A phenylalanine on a helix of the target, the PTS fructose transporter subunit IIA from Lachnospiraceae, was the most distinctive residue of the site, its ring surrounded by side chains from two helices of a 78-residue minibinder. Structures and outcomes alike were computed, and none has been confirmed by experiment.

Target sequence: MIGLLVTGHANFGTGITSSVNLIAGEQEAYQAVDFLPTYSTEDLTREITKALDELKECEGVIIFTDLMGGTPFNVSAQIGHGKDNIRIVAGTNLPMLVEIVMSRKFMDNLDELVDSVLETGKEQVTKYEFKQVVQEASDDGI

Starting binder sequence: ESFEQLLERVKAVRTAEDVKRVLKSFFRYIFGEFRAFGVAFVQNGGTAEDDRRLIERLRREMEIFAAELERVLEELRQ

The ring belonged to Phe106, which lay with the target's Val98, Met102 and Met107 in a largely nonpolar patch. Glu112 and Glu119 offered negative charges on one side, and Leu22, Ile23 and Ala24 extended the surface on another. The binder met this site with its second and third helices. Each design mutated the working design, the best binder so far, and was compared with it.

## Design 1: V39D

V39D was predicted to strengthen binding and was carried forward. Neither valine nor aspartate at this position in the binder's second helix made a persistent contact with the target, so the contacts did not explain the gain.

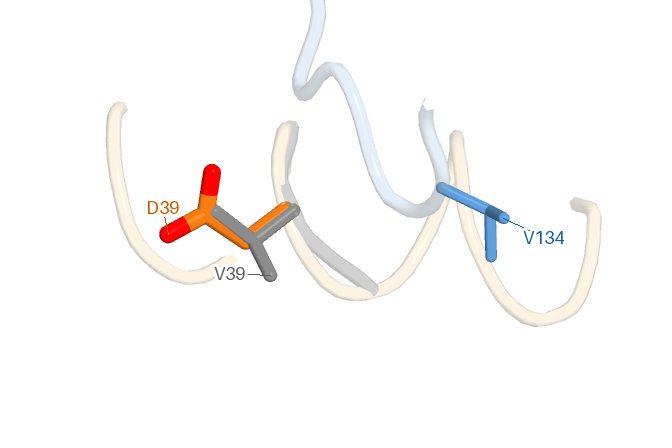
V39D near the target's Val134, with the old side chain in gray, the new one in orange and target residues in blue. Here and below, any dashes link polar atoms that lie close in one sampled model; the text follows the consensus of the predictions, so the two can differ.

## Design 2: I55V

I55V left predicted binding essentially unchanged and was not kept. In the binder's third helix, valine lay against the target's Leu22 and Ile23 just as isoleucine had, suggesting that the extra carbon was dispensable.

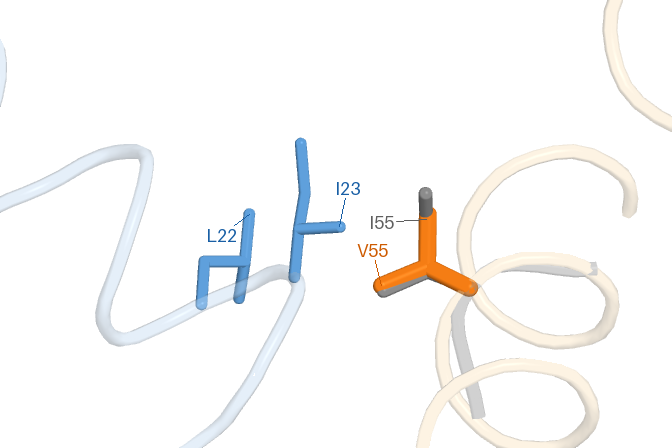
I55V with the target's Leu22 and Ile23.

## Design 3: F27Y, F31L and E70Y

Together, F27Y, F31L and E70Y underperformed severely in silico, and the binder could not be placed reliably. Its Phe27 had covered the target's Val98, Glu99 and Met102, its Phe31 had spanned Pro95, Val98, Thr120 and Gln124, and its Glu70 had touched Phe106. An added hydroxyl or a lost ring could have disturbed this packing, but the mutations could not be judged separately.

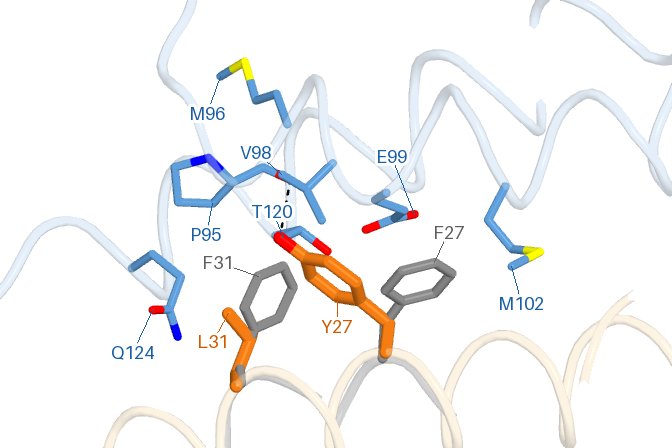
F27Y and F31L with the target's Pro95, Met96, Val98, Glu99, Met102, Thr120 and Gln124.

## Design 4: S2T

S2T produced a predicted loss. The position lay in a loop at the binder's amino terminus, where neither residue engaged the target consistently, and the interface offered no explanation.

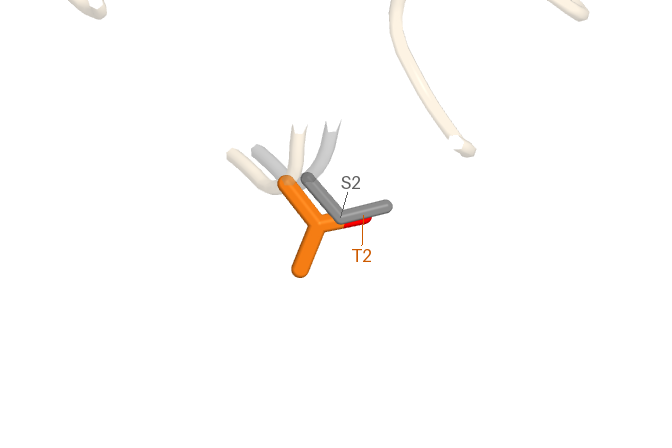
S2T, with no target residue near enough to be drawn.

## Design 5: V19T

V19T was neutral in silico and was not adopted. The binder's Val19 had rested on the target's Phe106, whereas the more polar threonine only grazed it. The binder's Val42 meanwhile picked up a contact with the target's Tyr128. Either the valine at position 19 contributed little, or the two changes offset each other.

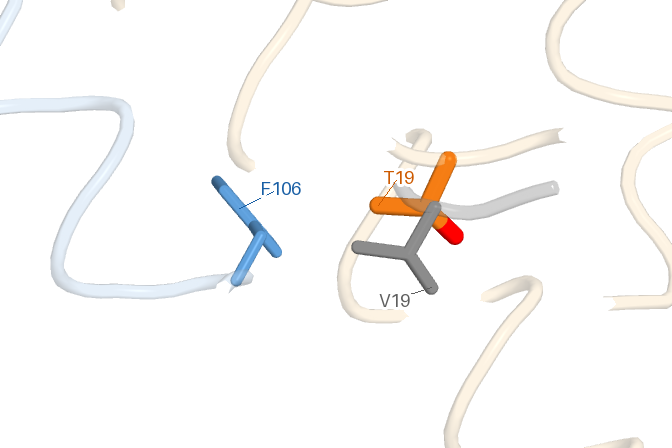
V19T beside the target's Phe106.

## Design 6: A66R

A66R was predicted to weaken binding. Alanine in the binder's third helix had touched only the target's Phe106, while arginine also reached Met102 and Lys105, and the binder's Phe26 lost its contact with Met102. The long cationic side chain may have crowded the nonpolar patch while bringing like charges together at Lys105.

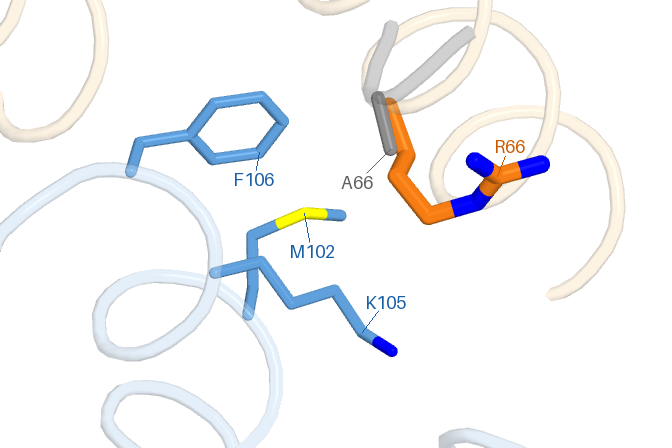
A66R among the target's Met102, Lys105 and Phe106.

## Design 7: F27M, A66H and L69K

Combining F27M, A66H and L69K gave a large predicted loss. The binder's Met27 preserved the phenylalanine's contacts with the target's Val98, Glu99 and Met102. Its His66, however, met the target's Lys105 instead of Phe106, and its Lys69 hydrogen-bonded to the Lys105 backbone while still touching Phe106.

The binder's Phe65 gained Phe106, but its Leu23 lost Met107, and its Ile55 and Met62 both lost the target's Ile23. Polar groups beside Phe106 may have shifted the binder, although no single mutation was isolated.

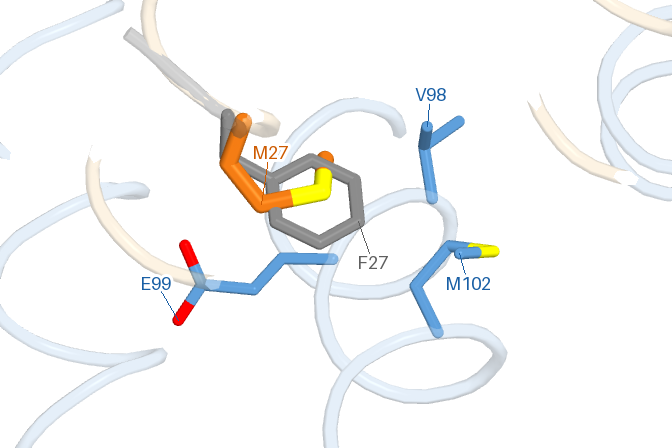
F27M with the target's Val98, Glu99 and Met102.

## Design 8: K20T, F27L and M62Y

The design carrying K20T, F27L and M62Y underperformed by a wide margin in silico. The binder's Thr20 lacked the lysine's salt bridge to the target's Glu112 and scarcely reached Met107, and its Leu27 retained Glu99 but not Val98 or Met102. Its Tyr62 gave up the target's Ile23 while hydrogen-bonding to the backbone of Val101 and Met102. These bonds apparently could not make up for the lost charge pairing and packing.

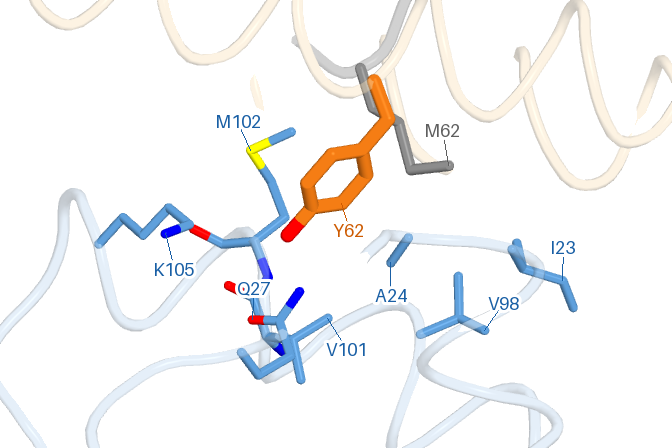
M62Y with the target's Ile23, Ala24, Gln27, Val98, Val101, Met102 and Lys105.

## Design 9: M62G, F65M and L69K

M62G, F65M and L69K were jointly predicted to weaken binding greatly, and no dependable binding geometry emerged. The original residues had formed a nonpolar stripe along the binder's third helix, covering the target's Ile23, Ala24, Met102 and Phe106. Glycine removes a side chain and tends to destabilize helices, and lysine adds charge, so the stripe plausibly suffered in several ways.

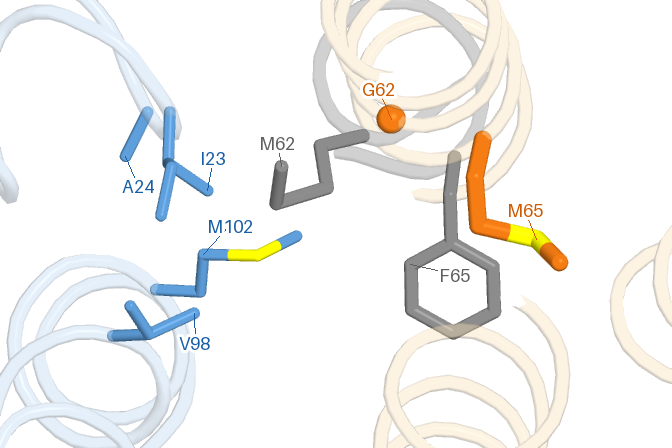
M62G and F65M with the target's Ile23, Ala24, Val98 and Met102.

## Design 10: R59W

R59W alone caused a large predicted loss. The binder's Arg59 had hydrogen-bonded to the backbone of the target's Leu22 and lain along Ile23 and Ala24. Tryptophan lost the bond and settled against Ala24 and Gly25, and the binder's Ile55 lost its contact with Ile23. Arginine's flexible donor group probably suited the backbone carbonyl near this helix end better than a rigid ring did.

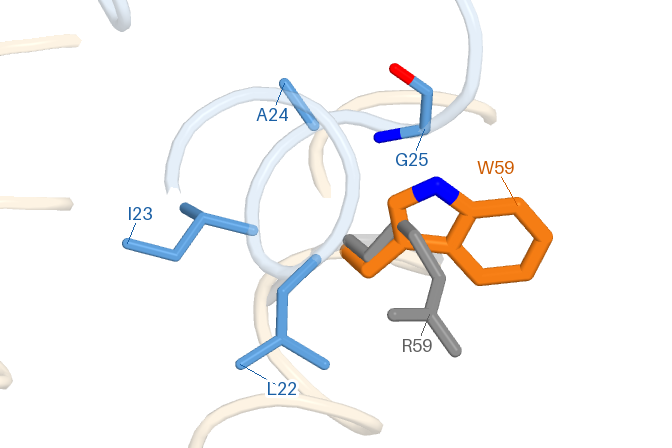
R59W beside the target's Leu22, Ile23, Ala24 and Gly25.

## Design 11: V19F, F27H and V42L

V19F, F27H and V42L together underperformed heavily in silico, leaving the binder's placement uncertain. In its second helix, Val19 had contacted the target's Phe106, Phe27 had covered Val98, Glu99 and Met102, and Val42 had only brushed Tyr128. Added bulk beside Phe106 and a polar ring over the nonpolar patch were both possible causes.

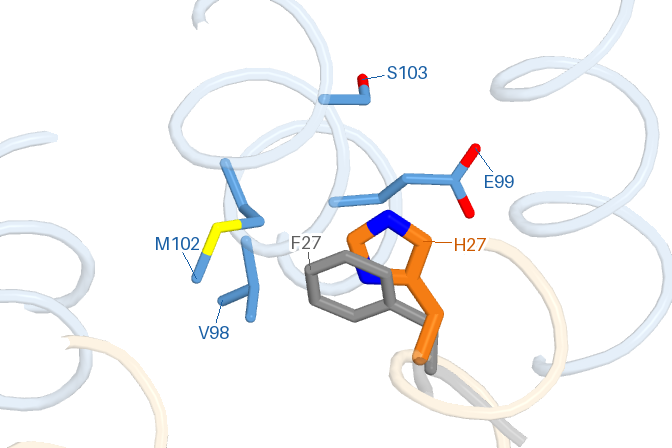
F27H with the target's Val98, Glu99, Met102 and Ser103.

## Design 12: L23I, F26H and A66I

A large predicted loss followed L23I, F26H and A66I, with no trustworthy arrangement of the complex. The binder's Leu23 had lain against the target's Ser103, Phe106 and Met107, its Phe26 against Met102, and its Ala66 against Phe106. Polarity at position 26 or branched side chains near Phe106 might have disrupted this central cluster.

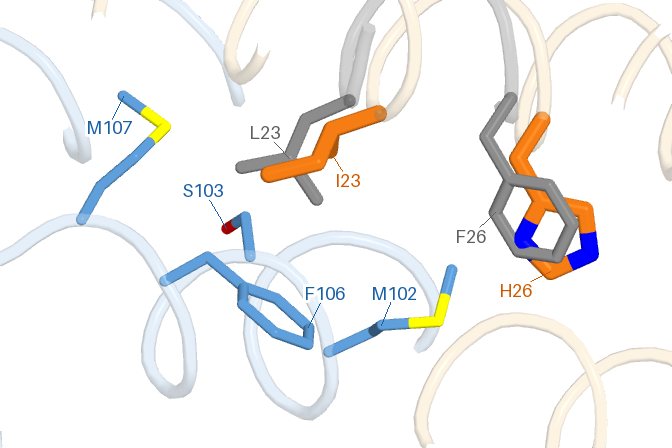
L23I and F26H with the target's Met102, Ser103, Phe106 and Met107.

## Design 13: A12Q, V22I and F27M

With A12Q, V22I and F27M, the binder outperformed the working design in silico and replaced it. Binder positions 12 and 22 made no lasting target contact before or after. Its Met27 kept the contacts with the target's Val98, Glu99 and Met102, and its Ala66 now reached Met102 as well.

Flexible methionine may have let the helices settle more closely, but the gain belonged to the set. The presence of F27M in design 7 suggested that the loss there depended on the accompanying mutations.

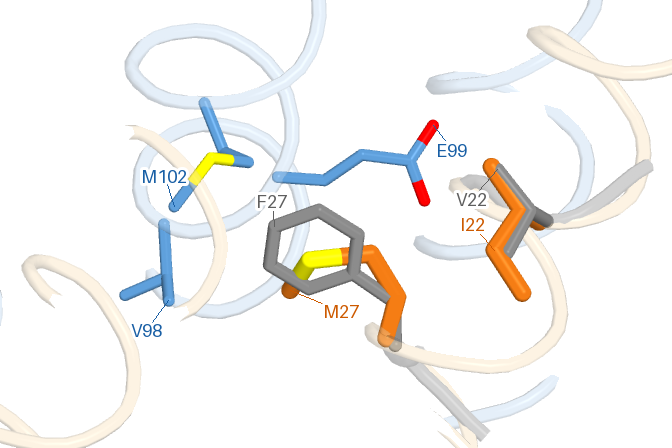
F27M and V22I with the target's Val98, Glu99 and Met102.

## Design 14: K20H

K20H was predicted to weaken binding sharply. Histidine still touched the target's Met107 but lost the lysine's packing and salt bridge with Glu112, and the binder's Phe65 lost Met102. Being shorter and mostly uncharged, histidine was probably unable to pair with the glutamate, as threonine had been in design 8.

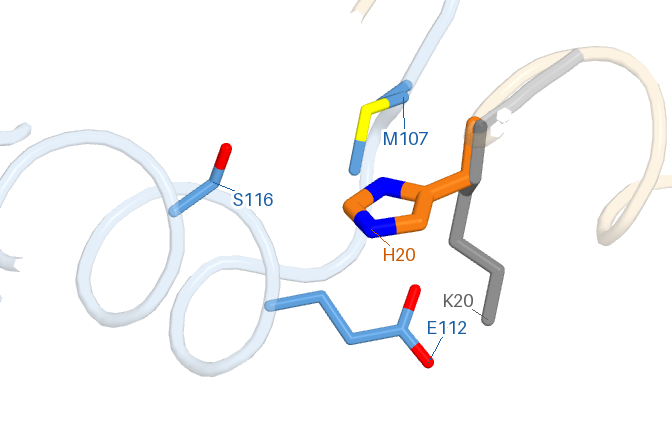
K20H with the target's Met107, Glu112 and Ser116.

## Design 15: F65L, A66I and E70Q

The combination of F65L, A66I and E70Q brought a large predicted loss. The binder's Leu65 still met the target's Met102, and its Gln70 still met Phe106. Its Ile66 added Lys105 to the alanine's contacts, while its Met27 lost Met102. This resembled design 6 and suggested crowding at position 66, though the lost ring at 65 or charge at 70 could also have mattered.

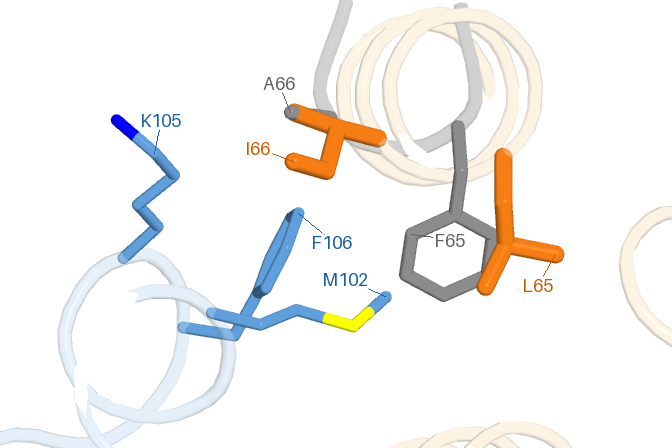
A66I and F65L with the target's Met102, Lys105 and Phe106.

## Design 16: L23I, L54N and E75A

L23I, L54N and E75A made no appreciable difference to predicted binding and were not retained. The binder's Ile23 reproduced the leucine's contacts with the target's Ser103, Phe106 and Met107, while positions 54 and 75 stayed out of the interface. The binder's Phe34 gained a contact with the target's Ile23. This tolerance made L23I a less likely cause of the loss in design 12.

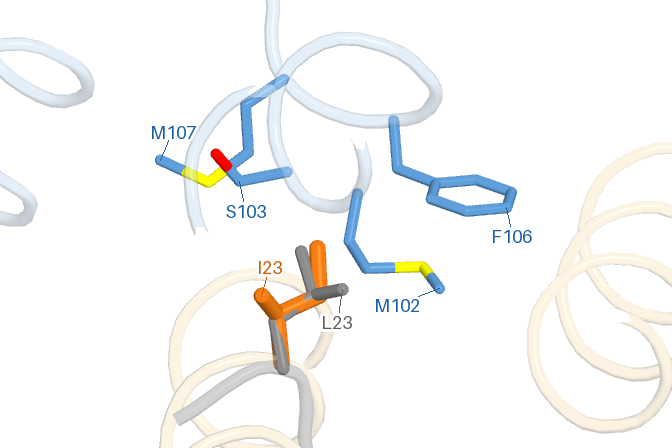
L23I against the target's Met102, Ser103, Phe106 and Met107.

## Design 17: Q12L, E63Q and A66S

Q12L, E63Q and A66S underperformed in silico. Binder positions 12 and 63 had no stable target contact in either form, and its Ser66 kept the target's Phe106 but lost Met102. A hydroxyl may have suited this nonpolar spot less well than alanine's methyl group, although the other mutations could have contributed.

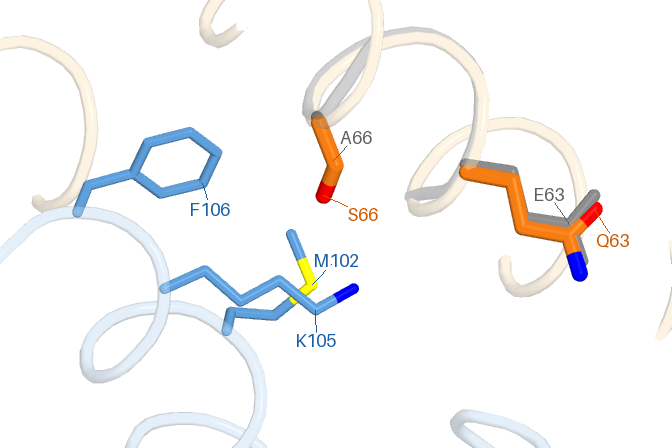
A66S and E63Q with the target's Met102, Lys105 and Phe106.

## The resulting interface

Design 13 was the best overall, carrying A12Q, V22I, F27M and V39D. It far outperformed the starting binder in silico, and its interface was predicted with confidence.

Final binder sequence: ESFEQLLERVKQVRTAEDVKRILKSFMRYIFGEFRAFGDAFVQNGGTAEDDRRLIERLRREMEIFAAELERVLEELRQ

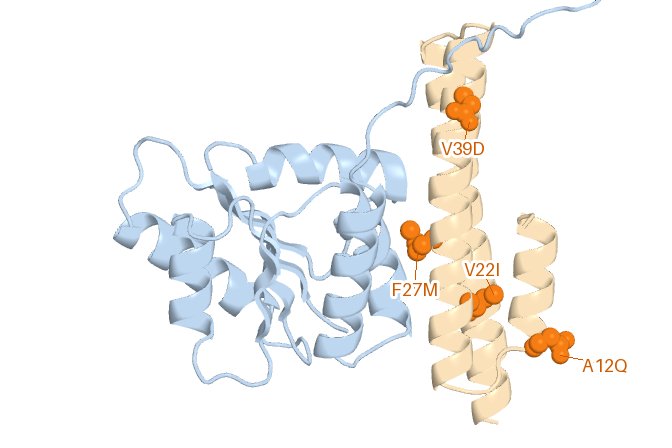
The final complex, with the target in pale blue, the binder in pale orange and the side chains that differ from the start as orange spheres.

The predictions favored a nonpolar core over the target's Val98, Met102 and Phe106. On the binder, this meant leucine or isoleucine at 23, methionine or phenylalanine at 27, and retention of Phe26, Phe31, Met62, Phe65 and Leu69, although these five were changed only in combinations. Alanine was preferred at 66, where every larger or more polar replacement accompanied a predicted loss. Positions 19 and 55 tolerated conservative changes.

At the margins, the predictions favored long, positively charged binder side chains: Lys20 paired with the target's Glu112, and Arg59 bonded to the backbone of the target's Leu22. The binder's Lys24 also paired with Glu119 but was never varied. The changes to avoid, by these predictions, were replacing Lys20 or Arg59 with rings, crowding position 66 and, less certainly, bringing polar groups into the core, even where new contacts formed.